# Editing a minibinder against a Bacillota helix-turn-helix domain protein

Target, a helix-turn-helix domain protein from Bacillota: MDYKAIGERIKQERNKMGLTQFQLAEKVDISPQYEGKIERGEKRFSFETFLNLSIALNTTLDYLAFGHRDSAKSPERLEMELLANKLSEGQISLLNDIIRAMLVHKNRD

Starting binder, 78 residues: DEELEFDPSGVKAFFKLQKKIIKILPRFPGNQIDAIREIIKVLEKEGEDDPGYKKFIKIAIKALKKVLKKREEEEEEQ

Predicted starting complex, target first:
């Protein structure tokens, strides 16, 4: 996974929302210096931090991890799309409930 | 207890898990409870050499158990 590319997408989404690094860092409960390092790809961060950033930026983990679907698709992303096309609406709803539960799990303790 | 350290496997672990879930769901048409139980069983049996995947699997199992409990409570209204 290209962590410099992930950090750049985090920066881009933050700028789109009009947030400073300080403001985003407050939303996800990390230091502004740490947020800056994440955006430059200079610091490793936990998956929990990654989830919190996606929630704060009102975007998806798929986008942060792989970028826009229009520009390029990873093999993993394409395979998941093909598999997901075979799910019923009830199964998609269950998948979304599971993902949502995982995304809020850390923040709700 | 809370670690802010970047885990290079965490993103990969999430998509690996999502792929497993998407493969299991069609095997249980019309039976969400059994689907959730099978997903939990698969995750509990996962070989766990990678610390980032290990931590992620624990979070996923906890989330899955909450969804399962909610679904079971909804069915027990008889």
């Amino acid at each position: 996974m290209d962590y410099k590319a992930i950090g750049e997408r985090i920066k881009q989404e933050r700028n789109k929302m009009g947030l400073t690094q300080f403001q985003l860092a407050e939303k996800v409960d990390i230091s502004p210096q740490y947020e800056g390092k994440i955006e430059r790809g200079e610091k490793r961060f936990s998956f929990e931090t990654f989830l919190n950033l996606s929630i704060a930026l009102n975007t998806t983990l798929d986008y942060l991890a792989f970028g826009h679907r229009d520009s390029a698709k990873s093999p993993e992303r394409l395979e998941m799309e093909l598999l997901a096309n075979k799910l019923s609406e009830g199964q998609i709803s269950l998948l979304n409930d599971i993902i949502r539960a995982m995304l809020v799990h850390k923040n709700r303790d | 207890d809370e670690e802010l350290e970047f885990d290079p496997s965490g993103v990969k672990a999430f998509f690996k898990l999502q792929k497993k879930i998407i493969k299991i769901l069609p095997r249980f048409p019309g039976n969400q409870i059994d689907a959730i139980r099978e997903i939990i069983k698969v995750l509990e049996k996962e070989g766990e050499d990678d610390p980032g995947y290990k931590k992620f699997i624990k979070i996923a199992i906890k989330a899955l158990k909450k969804v399962l409990k909610k679904r079971e409570e909804e069915e027990e209204e008889q």

The binder's opening loop lies along target Phe45 and Ser46. Its three helices meet a largely hydrophobic surface that includes target Phe47, Met80, Leu83, Leu94, Ile98 and Met102. All structures and effects here come from structure prediction, not from binding experiments.

Edits always name binder residues, and each trial is compared with the reference, the best design so far.

## Ala63Ile

What does Ala63Ile do in helix 3?

Result: The variant is predicted to bind more weakly. Alanine sits against target Ala101 and Met102, while the isoleucine variant cannot be placed reliably. There may be too little room for a branched side chain.

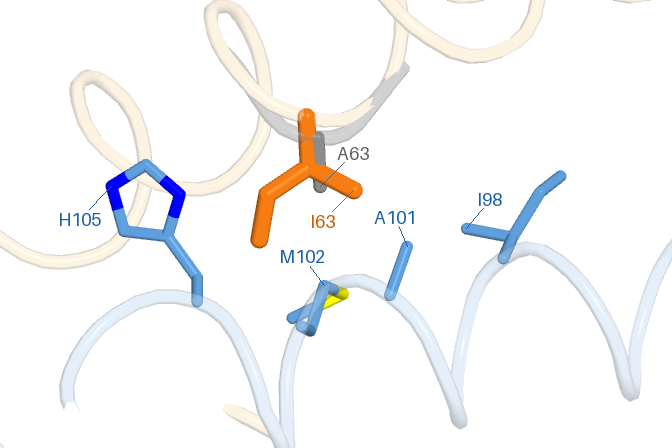
Ala63Ile, overlaid on the earlier pose, with the old side chain gray, the new one orange and target Ile98, Ala101, Met102 and His105 blue. Here and below, any dashes link polar atoms that lie close in one sampled model; only those that persist from model to model count as bonds in the text.

## Ala60Asp + Leu64Asn

How does helix 3 take the polar pair Ala60Asp + Leu64Asn?

Result: Predicted binding is about the same, so the reference stays. Asp60 still touches target Met102, and Asn64 target Ile98. These hydrophobic neighbors apparently tolerate polar partners of modest size.

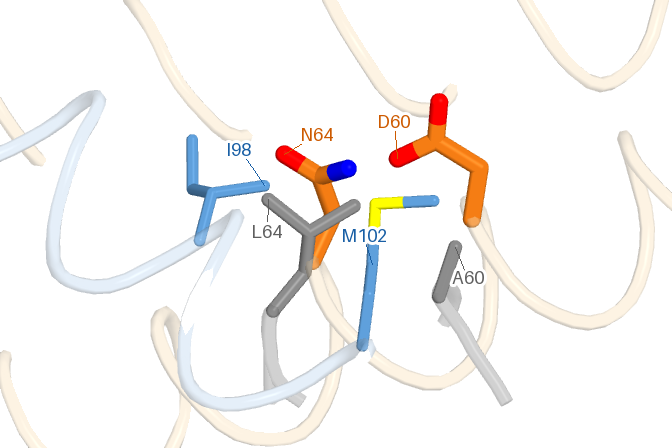
Ala60Asp + Leu64Asn beside target Ile98 and Met102.

## Phe6Leu + Glu76Ala

What follows from Phe6Leu + Glu76Ala, at opposite ends of the binder?

Result: Little changes in predicted binding, and neither edit is kept. Phe6 rests on target Tyr3 and Phe45, with a backbone hydrogen bond to the latter; Leu6 only grazes target Phe45 and Phe47. Binder position 76 has no lasting contact in either form. The contacts do not explain why the loss costs so little.

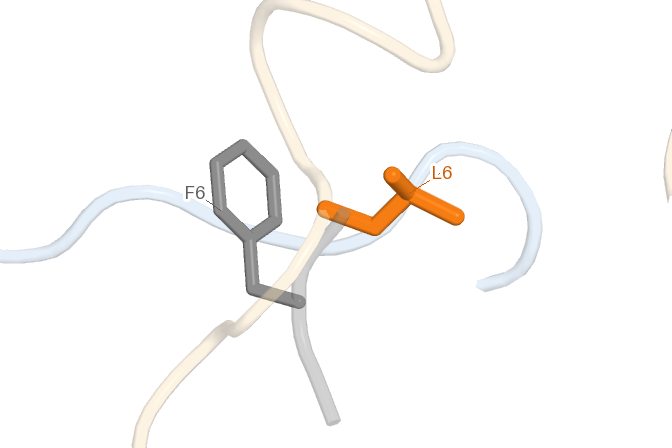
Phe6Leu, with the old binder overlaid on the new pose and no target residue near enough to draw.

## Pro8Leu + Phe14Ser + Leu64Phe

How does Pro8Leu + Phe14Ser + Leu64Phe fare in helices 1 and 3?

Result: Weaker binding is predicted, and the pose becomes uncertain. Pro8 has no regular partner, but Phe14 lies against target Phe47, Leu61 and Met102, and Leu64 against target Ile98. Serine may leave a hydrophobic gap, or the new phenylalanine may crowd its site; the trial cannot separate the edits.

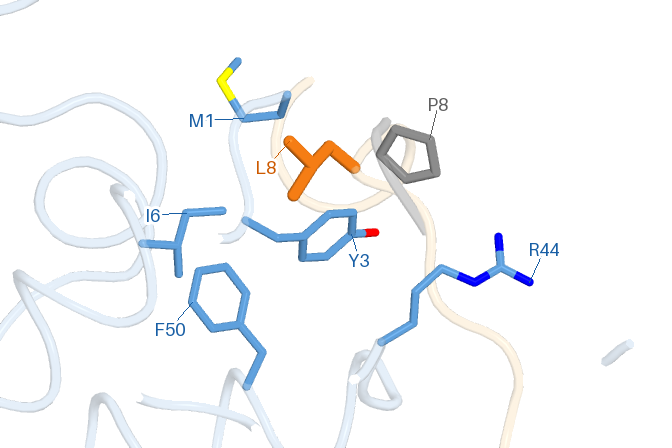
Pro8Leu near target Met1, Tyr3, Ile6, Arg44 and Phe50.

## Ile21Leu + Phe56Arg

What about Ile21Leu + Phe56Arg, in the same helices?

Result: This pair is predicted to bind more weakly, with no dependable pose. In the reference, Ile21 meets target Ile98, and Phe56 meets target Phe47 and Met102. A charge in that nonpolar patch is the likelier cause, though neither edit is tested alone.

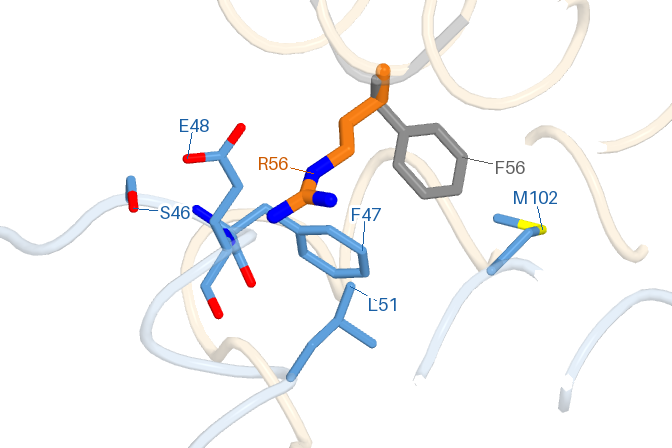
Phe56Arg, overlaid on the earlier pose, near target Phe47, Glu48, Leu51 and Met102.

## Phe6Leu + Lys19Leu + Leu25Ile

Does Phe6Leu + Lys19Leu + Leu25Ile, spanning the loop and helix 1, make a difference?

Result: The variant is predicted to bind about as tightly, and the reference stands. Leu6 keeps the backbone bond to target Phe45 and reaches target Met1, Phe47 and Phe50. Leu19 trades a salt bridge with target Glu79 for contact with target Met80. Ile25 gains target Leu95 but loses target Leu87 and the hydrogen bond to target Gln91. Gains and losses may cancel.

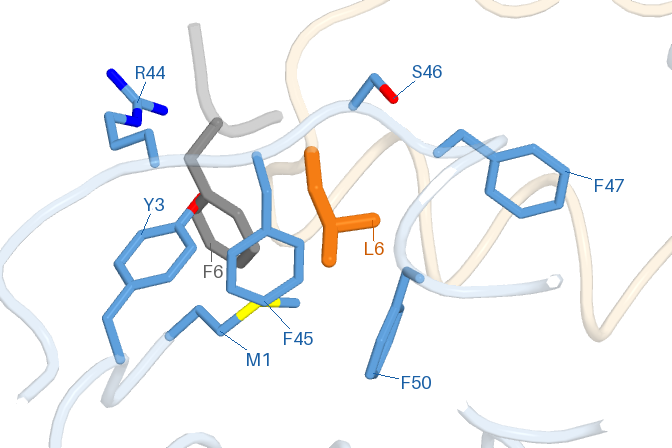
Phe6Leu among target Met1, Tyr3, Phe45, Phe47 and Phe50.

## Gly10Ser + Ile59Arg

What comes of Gly10Ser in helix 1 with Ile59Arg in helix 3?

Result: The pair is predicted to bind more tightly and becomes the reference. Both old residues scarcely reach the target. Ser10 now rests on target Phe47, while Arg59 lies along target Met102 and hydrogen-bonds to its backbone. Either could help by closing a loose part of the interface.

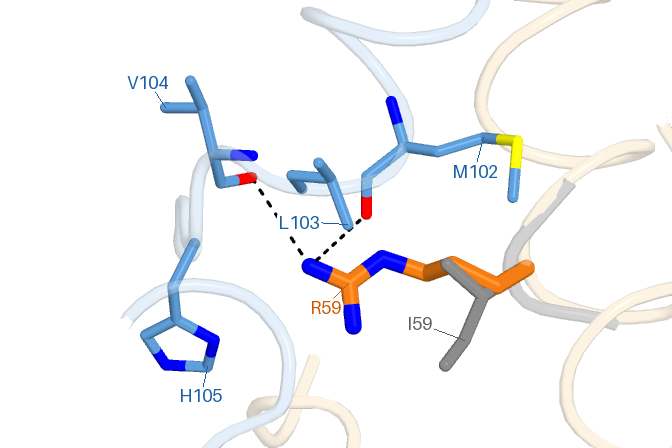
Ile59Arg, with the old binder overlaid on the new pose, near target Met102, Leu103, Val104 and His105.

## Lys12Arg + Phe15Arg

How does helix 1 respond to Lys12Arg + Phe15Arg?

Result: Predicted binding holds level, so the edits are dropped. Arg12 touches target Phe66 as lysine does. Arg15 exchanges packing against target Arg77 and Met80 for a salt bridge with target Asp62, seemingly an even trade.

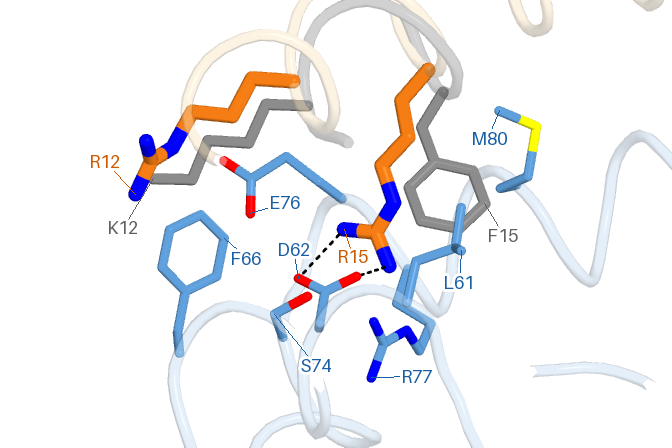
Lys12Arg + Phe15Arg near target Asp62, Phe66, Arg77 and Met80.

## Phe15Leu

What does Phe15Leu do on its own?

Result: Tighter binding is predicted, and the edit is carried forward. The ring lies on target Arg77 and Met80, whereas leucine only brushes target Leu61, Asp62 and Met80. Local contacts do not explain the gain. Perhaps the smaller side chain lets the binder settle differently, since its loop gains contacts with target Arg44 and Phe47.

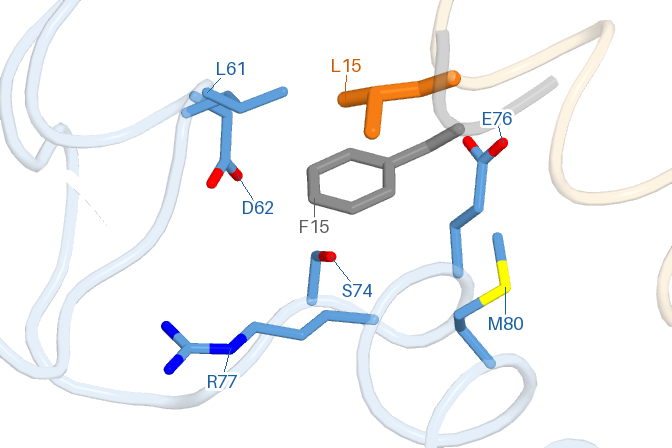
Phe15Leu near target Leu61, Asp62, Arg77 and Met80.

## Leu25Ile + Pro26Leu

What happens with Leu25Ile + Pro26Leu, toward the end of helix 1?

Result: This variant is predicted to bind more tightly and is the new reference. Ile25 keeps leucine's contacts and adds packing against target Gln91 and Leu95. Pro26 touches only target Leu87, but Leu26 also reaches target Leu83 and Lys86. Broader hydrophobic coverage is a plausible reason, although the pose also shifts and neither edit is isolated.

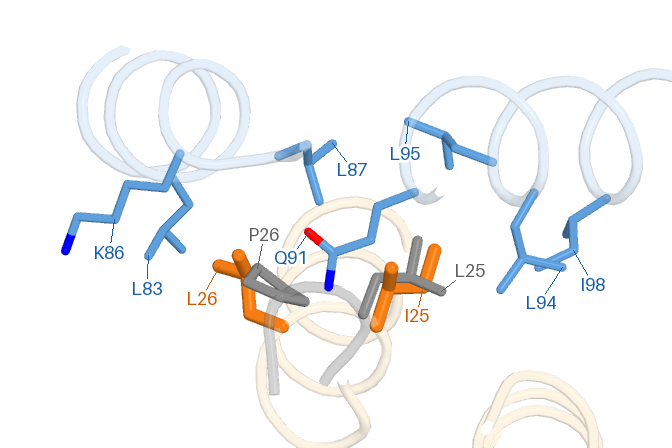
Leu25Ile + Pro26Leu against target Leu83, Lys86, Leu87, Gln91, Leu94 and Leu95.

## Phe6Ile + Leu15Glu + Lys23Ile

Where does Phe6Ile + Leu15Glu + Lys23Ile lead?

Result: It leads to weaker predicted binding and is set aside. Ile6 retains most of the ring's partners, and Ile23 still touches target Leu83. Glu15 forms a salt bridge with target Arg77 and a hydrogen bond to target Ser74, but loses target Met80 and sits close to target Asp62. Repulsion between these acids may contribute.

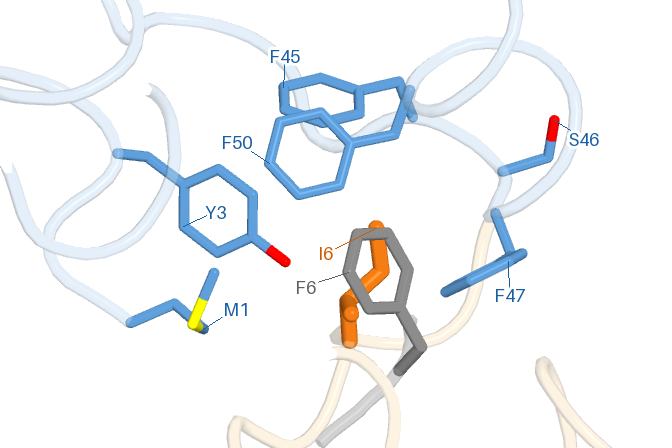
Phe6Ile among target Met1, Tyr3, Phe45, Phe47 and Phe50.

## Arg71Tyr

Does Arg71Tyr, in helix 3, matter?

Result: Binding is predicted to stay much the same, and the reference is unchanged. The salt bridge to target Asp97 becomes a hydrogen bond, and the ring meets target Leu94. Packing may offset the lost charge pair.

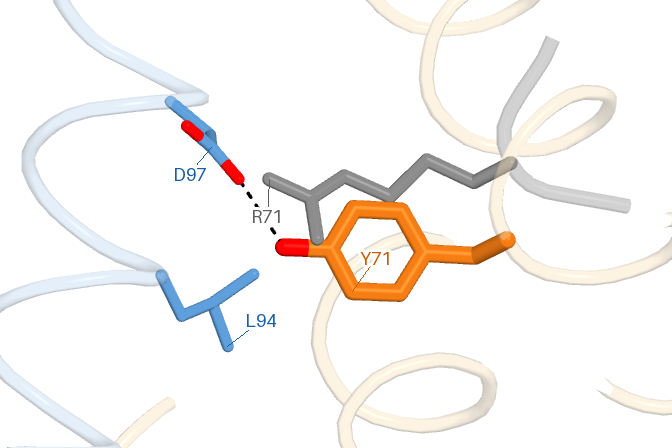
Arg71Tyr beside target Leu94 and Asp97.

## Lys23Arg

What does the conservative Lys23Arg do in helix 1?

Result: No real change in binding is predicted, so lysine stays. Arginine keeps the contact with target Leu83 and adds a salt bridge to target Glu79. If that bridge is exposed, competing water could limit its value.

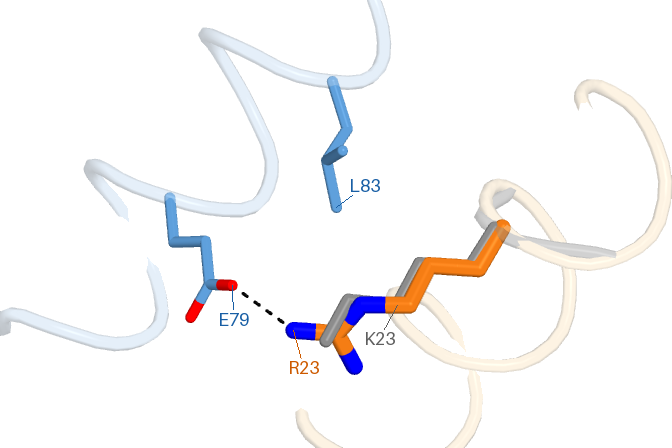
Lys23Arg beside target Glu79 and Leu83.

## Phe6Leu + Leu15Phe

How does the exchange Phe6Leu + Leu15Phe turn out?

Result: The variant is predicted to bind more weakly and is not kept. Leu6 still meets target Phe45, Phe47 and Phe50. Phe15 touches target Asp62 in place of target Arg77, while binder Pro8, Val11 and Lys16 lose contacts. The ring at 15 is the likelier cause, since the opposite edit helps on its own.

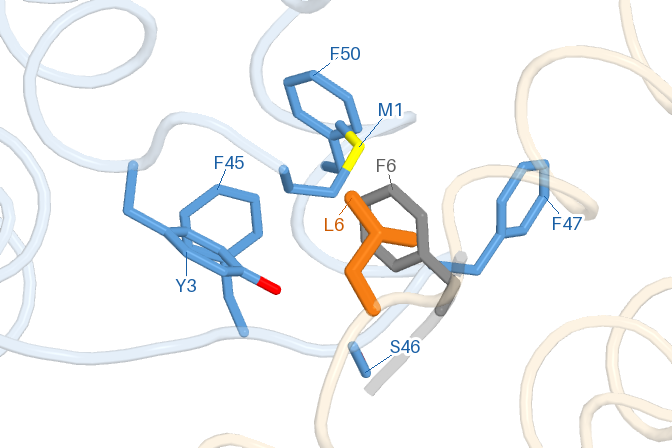
Phe6Leu near target Tyr3, Phe45, Phe47 and Phe50.

## Glu5Ser + Asp7Glu + Ile22Tyr

What is the effect of Glu5Ser + Asp7Glu in the loop, plus Ile22Tyr in helix 1?

Result: Predicted binding is essentially unchanged, and the reference remains. Ser5 touches target Arg44 without the former salt bridge, and Glu7 loses a faint contact with target Met1. Tyr22 keeps target Met80, Leu83, Ala84 and Leu95, though not Leu87, suggesting room for a ring.

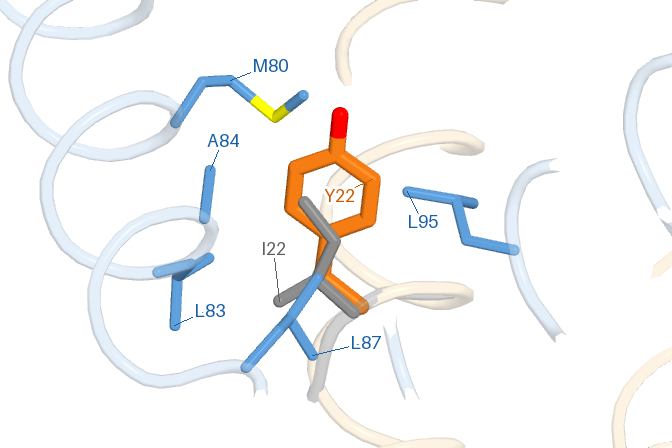
Ile22Tyr among target Met80, Leu83, Ala84, Leu87 and Leu95.

## Phe6Leu + Lys19Leu + Arg71Tyr

How do Phe6Leu + Lys19Leu + Arg71Tyr behave together?

Result: The combination is predicted to bind more tightly and becomes the reference. Leu6 keeps most of the ring's contacts and adds a backbone hydrogen bond to target Tyr3. Leu19 gives up the salt bridge to target Glu79 and lies across target Glu76, Glu79 and Met80. Tyr71 again meets target Leu94 and Asp97. Each edit appears earlier without a gain, so the benefit may depend on the combination or on the edits already adopted.

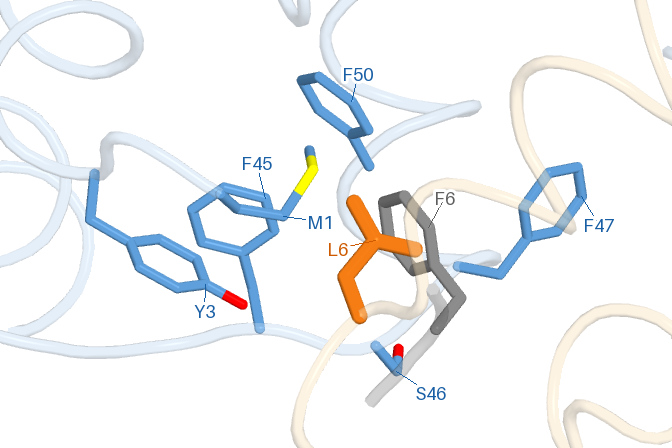
Phe6Leu among target Met1, Tyr3, Phe45, Phe47 and Phe50.

## The resulting design

The best design overall carries Phe6Leu + Gly10Ser + Phe15Leu + Lys19Leu + Leu25Ile + Pro26Leu + Ile59Arg + Arg71Tyr. It is predicted to bind far more tightly than the starting binder, with a confidently modelled interface.

Final sequence: DEELELDPSSVKAFLKLQLKIIKIILRFPGNQIDAIREIIKVLEKEGEDDPGYKKFIKRAIKALKKVLKKYEEEEEEQ

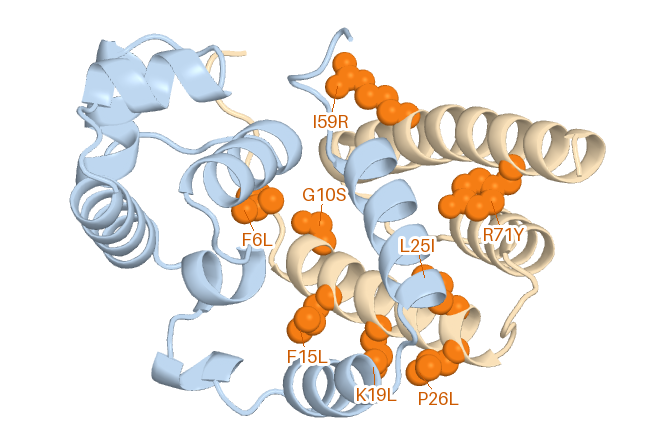
The final complex, with the target pale blue, the binder pale orange and side chains that differ from the start as orange spheres.

## What this target wants

The predictions favor a long hydrophobic face. Binder Leu6, Val11, Phe14 and Phe56 cover the region around target Phe47, Phe50 and Leu61. Binder Leu15, Leu19, Ile22, Ile25 and Leu26 follow the target surface from Met80 to Leu95, with leucine preferred over phenylalanine at 15.

Polar groups suit the margins. Binder Arg59 ends up paired with target Glu48, and binder Tyr71 with target Asp97, while serine fits at binder position 10. An extra salt bridge alone need not improve predicted binding.

The predictions argue for keeping binder position 63 small. Less certainly, because those edits come in groups, they argue against an acid at 15 and against replacing the rings at 14 and 56 with polar or charged side chains.